Target, flagellar biosynthesis protein FlgB from Gammaproteobacteria: MLYPDSRIIIFCKAPEPGKVKTRLATTIGNEAATTVHEFLAHHCLEGLFKENIAPIELWCAPDTTHEFFQYCASAYSVSLQRQWGNDLGERMENAFAQVLSNNKSAVIIGTDCPSISPAYLKSAFDCLEKSNAVIGPAEDGGYVLLGLRQLTSCIFHNMPWGQDQVLEKTIERLGREVIKLNTLWDIDYAKDVERLRETGTQIELAEDFKAHLSVLKLS

Starting design, a 90-residue minibinder: MLTKKEFKKKIAEIARKITEKLLEKIDNISENELIRGFYFVYYLFSRAGAKEEIKEYVEKLEKEKDEEKRAKIIEEMIKKEDEIIKELSK

In silico complex, binder last:
Amino acid sequence: MLYPDSRIIIFCKAPEPGKVKTRLATTIGNEAATTVHEFLAHHCLEGLFKENIAPIELWCAPDTTHEFFQYCASAYSVSLQRQWGNDLGERMENAFAQVLSNNKSAVIIGTDCPSISPAYLKSAFDCLEKSNAVIGPAEDGGYVLLGLRQLTSCIFHNMPWGQDQVLEKTIERLGREVIKLNTLWDIDYAKDVERLRETGTQIELAEDFKAHLSVLKLS
Amino acid sequence: MLTKKEFKKKIAEIARKITEKLLEKIDNISENELIRGFYFVYYLFSRAGAKEEIKEYVEKLEKEKDEEKRAKIIEEMIKKEDEIIKELSK
């Protein structure tokens, strides 16, 4: 375990048709989009679990009862936590507050960025040895990763979630000591799935996506 | 769009292909990786309405240490997967 006094917080929504990957679903349908969400979450957990970087907590929405989360707990022996708060900002603030009360640092990621590698996470924790904050920018103007040693109360308040100013506003609030990692990108639209197919080098993930797409939506 | 029945068949077929891929690399992955892969297969079959049939095999496999008995558990699980897909095709 490289960072035993730190935590990886993974935010994951229950894979309910019509409630995940809704932009992708306009192209491939709710059931197929839900399966893409499940495959991305599986890829994230499997990749990170193998590398033994830091203990992993799975933070579930709307709660922990979905069969997918029960599978995750069985396969990876991870603890399940319920996200709570009125918006994404409150949910992240509450997660950082709880985890940092007993740990030196924490990193929050979602499951929508398959490019988040073990090396990317190791870099984030290395940055947290030198600074209070590290951020992984997303191409859409948000971020794919946020890591903290200390929670400052204004970071997440009144944030225009889903808009292209989120990264800039978050950096302003964190101050000049925040360290930026390489910019990555999320899977949200059909074009992102196509980009993943074209640039994905992981045989299992690429083959699983091809099998999924060819079987479920090819008409 | 697929009907619910058509989707259940397709997700079961995807799960069956994952089983094939796990077996192709069985000599190149750890037992823990194999078991985690089969837990994902079980989850996908649960979406196809076959939760208990596949779960039992994965739990038996996780507990079994004898290589010959493990191979038999896997053979029986594959037969069950094929039976489930056949039933969903009706």

The site is mostly helical, with the target's aromatic Phe39, Phe49, Tyr71 and Tyr76 lying among the acidic Glu31, Glu38, Glu46 and Glu67. The binder meets it mainly with its first two helices. Every structure and binding effect here, however plausible, is computed rather than measured. Each variant is compared with the template, the best design so far.

## Variant 1: Arg36

Problem: The binder's Arg36 forms a salt bridge with the target's Glu46 and rests against Phe49, Ala75 and Tyr76. Does p.Arg36Lys compromise binding?

Solution: Yes, severely, by prediction. No reliable complex emerges. Lysine keeps the charge, so arginine's reach and flat guanidinium group probably matter too.

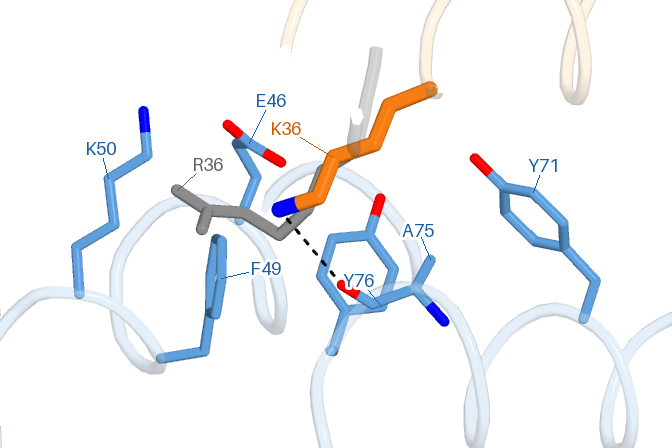
p.Arg36Lys near Glu46, Phe49 and Tyr76, with the old side chain gray, the new one orange and target residues blue. Dashes in these pictures mark polar contacts in a single prediction; the text counts only contacts that most of the models share.

## Variant 2: Ser46

Problem: The binder's Ser46 hydrogen-bonds to the target's Glu67. Is p.Ser46Tyr worth making?

Solution: Probably, as a gain in binding is predicted. The ring lies against Glu67, which also gains a hydrogen bond from binder Tyr42 and a salt bridge from binder Lys55. These additions seem to outweigh small losses along the first helix. The change enters the template.

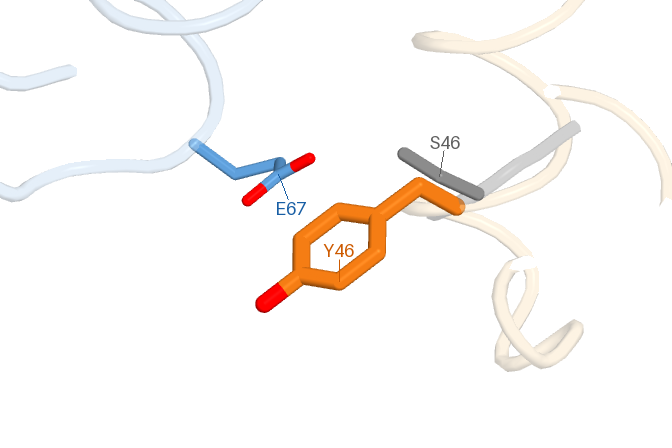
p.Ser46Tyr beside the target's Glu67.

## Variant 3: Phe40

Problem: The binder's Phe40 nestles among the target's Phe39, His42 and Tyr71. What should we expect from p.Phe40Met?

Solution: Binding is likely much impaired, and the model finds no convincing placement. Methionine is hydrophobic, but a flexible chain may be a poor substitute for a flat face among these rings.

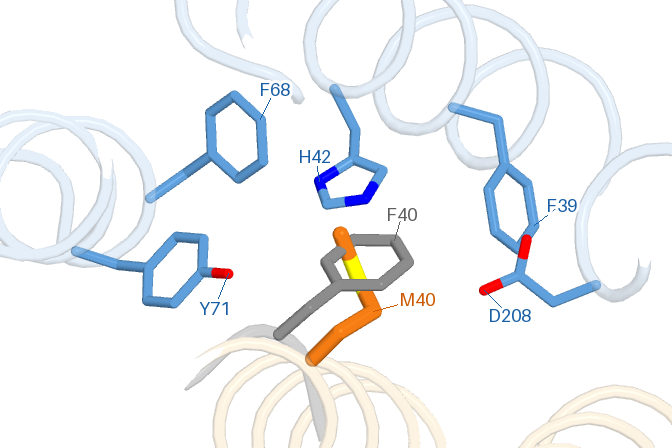
p.Phe40Met with the target's Phe39, His42 and Tyr71.

## Variant 4: Tyr39

Problem: The binder's Tyr39 leans on the target's Tyr71, Ser74 and Ala75. Would p.Tyr39Pro make a stronger or weaker candidate?

Solution: Far weaker, the prediction suggests. The binder shifts, bringing Pro39 against the target's His42, Ala206 and Asp208. Proline removes the ring and tends to disrupt helices, and either could be responsible.

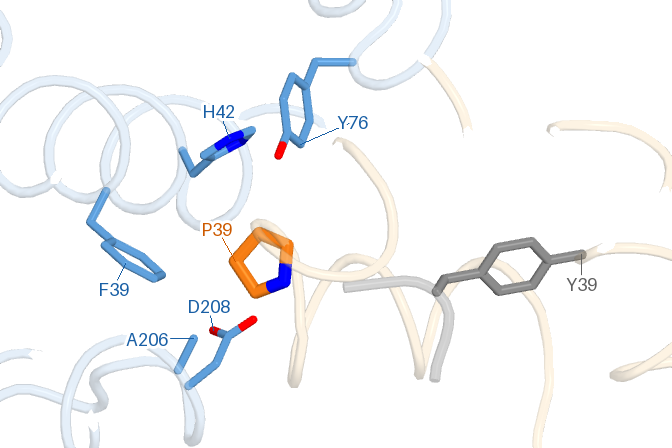
p.Tyr39Pro near the target's His42, Ala206 and Asp208, with the old binder laid onto the new pose.

## Variant 5: Phe40

Problem: The template's Phe40 contacts the target's Phe39, His42 and Tyr71. If we introduce p.Phe40Trp, should the binder improve?

Solution: Yes, improvement is expected. Tryptophan keeps all three neighbors and adds a hydrogen bond to the target's Asp208, while binder Ile14 gains contact with Asp208 and Ala211. The indole probably suits this spot by combining an aromatic face with an NH donor. The template now carries p.Phe40Trp/p.Ser46Tyr.

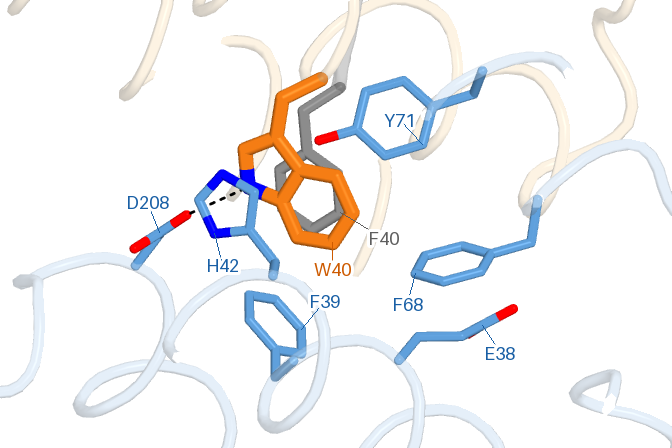
p.Phe40Trp among the target's Phe39, His42, Tyr71 and Asp208.

## Variant 6: Arg36

Problem: The binder's Arg36 pairs with the target's Glu46 beside Phe49, Ala75 and Tyr76. Before we order p.Arg36Asn, does it hurt binding?

Solution: Yes, predicted binding suffers badly, with no trustworthy pose. Short, neutral asparagine cannot form the salt bridge and probably falls short of the aromatic patch.

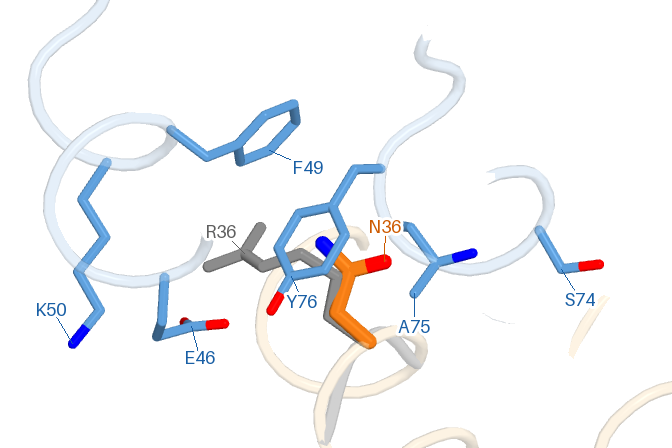
p.Arg36Asn laid onto the template's pose, near the target's Glu46, Phe49 and Tyr76.

## Variant 7: Tyr46

Problem: The binder's Tyr46 lies against the target's Glu67. Does p.Tyr46Phe compromise binding?

Solution: No, modelled binding is about the same. Phenylalanine makes the same contact, suggesting that the hydroxyl contributes little. The template keeps tyrosine.

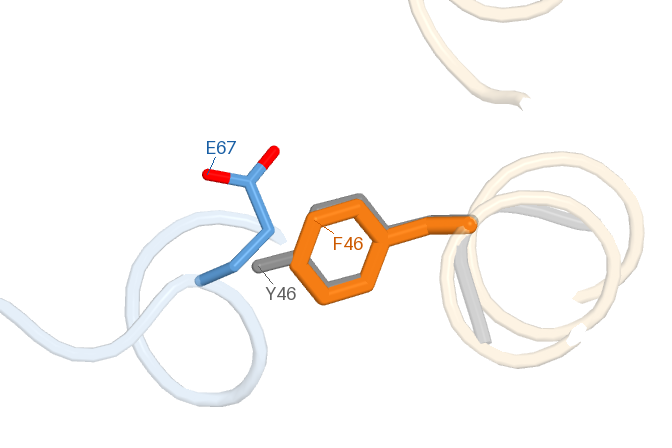
p.Tyr46Phe beside the target's Glu67.

## Variant 8: Ile14

Problem: In the binder's first helix, Ile14 touches the target's Asp208, Ala211 and His212. Is p.Ile14Trp worth it?

Solution: Not for binding, where no real change is expected. Tryptophan trades Asp208 for the target's Phe39, while binder Leu44 loses its contact with Phe39. The exchanges may cancel out, and isoleucine stays.

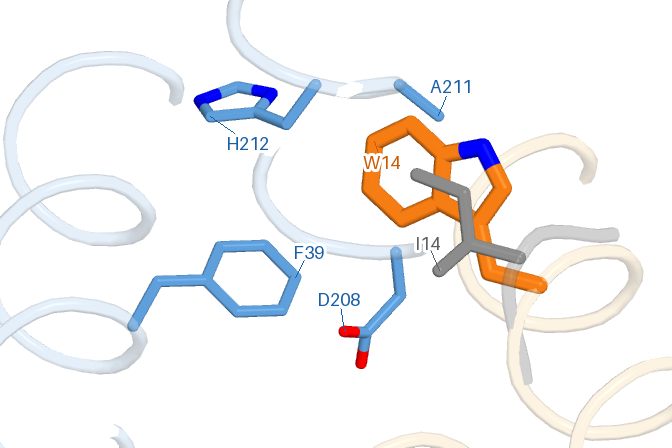
p.Ile14Trp with the target's Phe39, Asp208, Ala211 and His212.

## Variant 9: Tyr43

Problem: The binder's Tyr43 hydrogen-bonds to the target's Glu38 and fits against Glu67, Phe68 and Tyr71. How is p.Tyr43Leu expected to compare?

Solution: It likely binds far less well, and no dependable complex is predicted. Leucine lacks both the ring and the hydroxyl, so hydrophobicity alone appears insufficient.

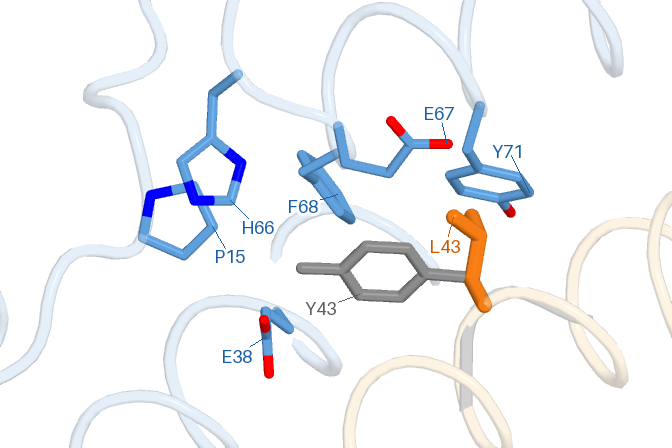
p.Tyr43Leu laid onto the template's pose, near the target's Glu38, Phe68 and Tyr71.

## Variant 10: Tyr46

Problem: The ring of binder Tyr46 rests on the target's Glu67. Would p.Tyr46Asp be a stronger or weaker candidate?

Solution: Weaker, by prediction. Aspartate puts a negative charge near Glu67, which loses its bonds to binder Tyr42 and Lys55, though it gains a salt bridge with Lys51. Repulsion and the missing ring probably both contribute.

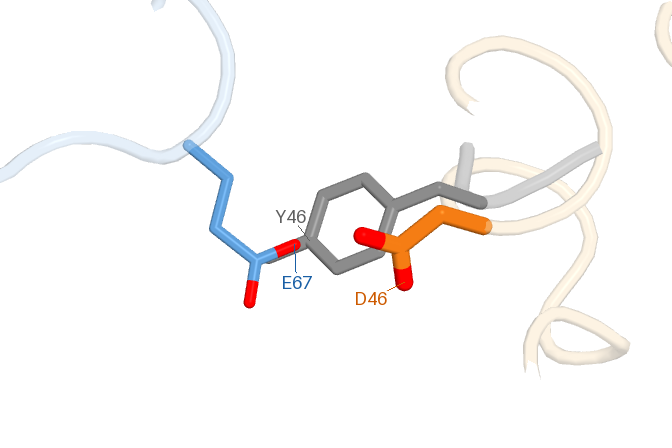
p.Tyr46Asp beside the target's Glu67.

## Variant 11: Arg36

Problem: The binder's Arg36 spans the target's Glu46, Phe49, Ala75 and Tyr76. Should we expect p.Arg36Tyr to improve the design?

Solution: No, expect a steep decline. Tyrosine still reaches Phe49 and Ala75 but loses Tyr76 and the salt bridge. Taken with lysine and asparagine, this suggests that the site needs arginine's charge and shape together.

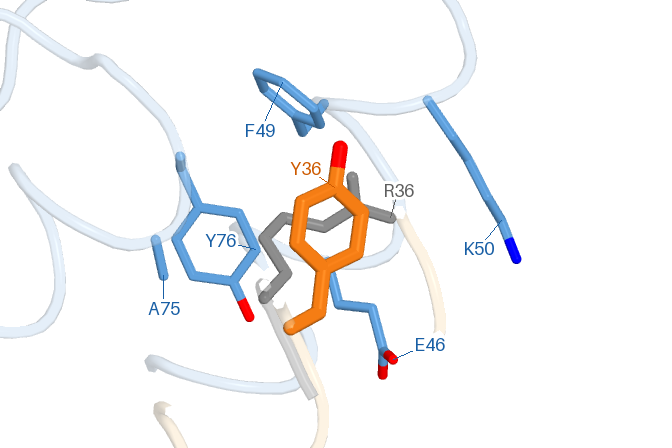
p.Arg36Tyr near the target's Glu46, Phe49, Ala75 and Tyr76.

## Variant 12: Arg47

Problem: The binder's Arg47 forms salt bridges with the target's Glu31 and Glu38, and hydrogen-bonds to Thr35 and the Glu31 backbone. Would ordering p.Arg47Tyr cost us binding?

Solution: Yes, a large loss is predicted. Tyrosine hydrogen-bonds to Glu31 and touches Thr35 and Glu38, and binder Lys4 picks up a salt bridge with Glu31. Apparently none of this replaces a positive charge between the glutamates.

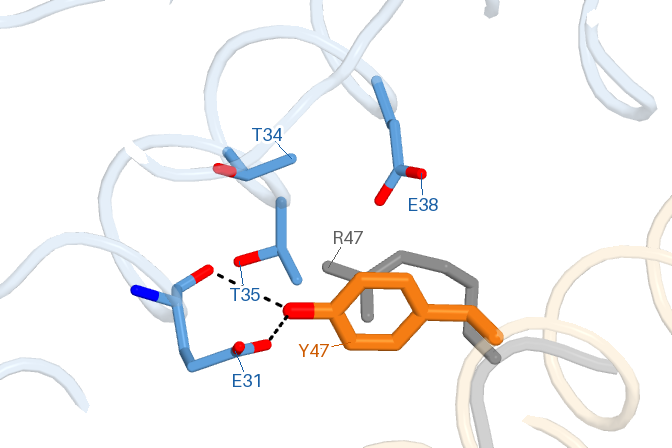
p.Arg47Tyr with the target's Glu31, Thr35 and Glu38.

## Variant 13: Tyr43

Problem: The binder's Tyr43 sits against the target's Glu67, Phe68 and Tyr71 while hydrogen-bonding to Glu38. Does p.Tyr43Lys compromise binding?

Solution: Yes, heavily, in the model, which cannot settle on a pose. Lysine might complement the glutamates, but like leucine it offers no ring to Phe68 and Tyr71, a plausible shared cause.

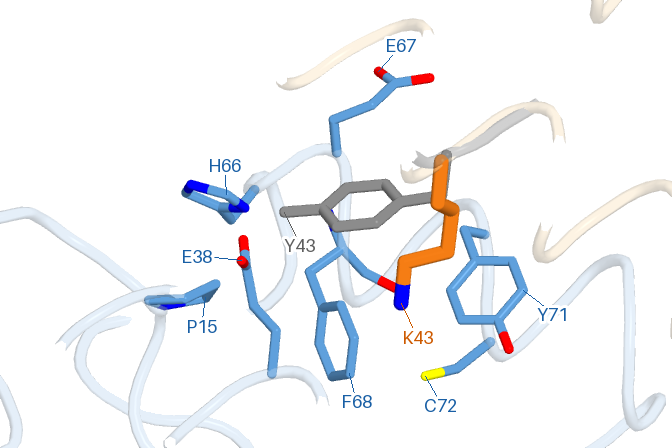
p.Tyr43Lys laid onto the template's pose, near the target's Glu38, Glu67, Phe68 and Tyr71.

## Variant 14: Phe7

Problem: In the binder's first helix, Phe7 touches the target's Glu31, Ala32, Thr35 and His212. Is p.Phe7Leu worthwhile?

Solution: Probably, since binding is predicted to rise. Leucine keeps Glu31, Ala32 and Thr35 but lets go of His212, and binder Arg47 loses its hydrogen bond to Thr35. The smaller side chain may fit more comfortably, but the contacts do not explain the gain. The change joins the template.

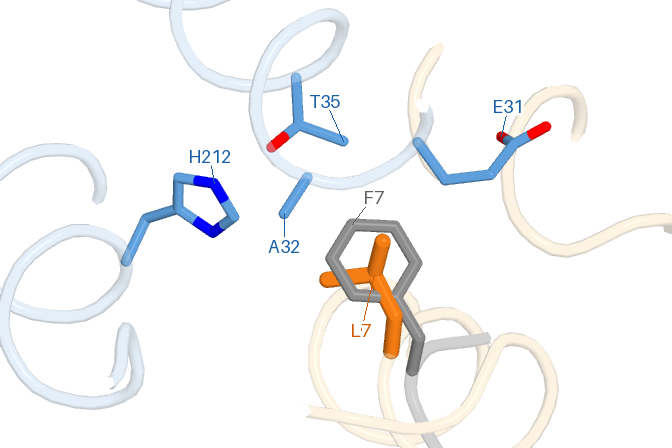
p.Phe7Leu with the target's Glu31, Ala32, Thr35 and His212.

## Variant 15: Leu2

Problem: Leu2, in the binder's opening loop, only grazes the target's Val215. What is the expected outcome of p.Leu2Phe?

Solution: Binding is likely comparable to the template's. Phenylalanine settles against Val215, while binder Ile14 loses the target's Ala211. Extra contact at this edge seems to add little, and leucine stays.

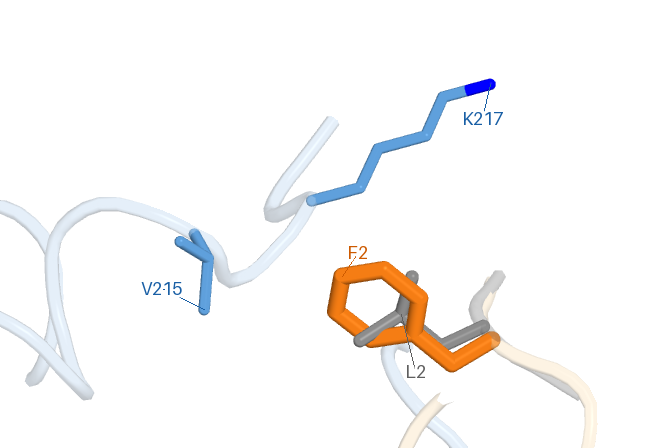
p.Leu2Phe near the target's Val215 and Lys217.

## The resulting design

The best design carries p.Phe7Leu/p.Phe40Trp/p.Ser46Tyr. It has a confidently modelled interface and is predicted to bind far better than the start.

Final sequence: MLTKKELKKKIAEIARKITEKLLEKIDNISENELIRGFYWVYYLFYRAGAKEEIKEYVEKLEKEKDEEKRAKIIEEMIKKEDEIIKELSK

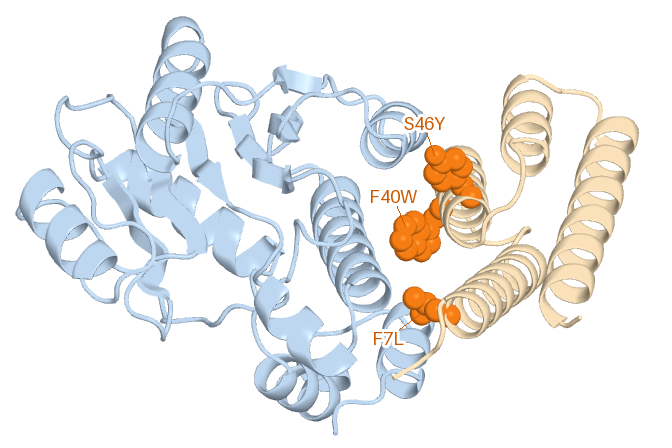
The final complex, with the target pale blue, the binder pale orange and the changed side chains as orange spheres.

## What this target wants

The predictions favor a binder whose second helix carries an aromatic center flanked by arginines. Binder Arg36 serves the target's Glu46 and neighboring rings, while Arg47 bridges Glu31 and Glu38. Between them, the favored residues are Tyr39 against the target's Tyr71, Trp40 among its rings and bonded to Asp208, and Tyr43 joining Glu38 to Phe68 and Tyr71. Binder position 46 does equally well with tyrosine or phenylalanine against Glu67.

Toward the binder's N-terminus, leucine is favored over phenylalanine at 7, and extra bulk at 2 or 14 brings no predicted benefit. The models argue against replacing either arginine (even with lysine at 36), giving up the rings at 40 or 43, putting proline at 39, or placing an acid beside the target's Glu67 at position 46.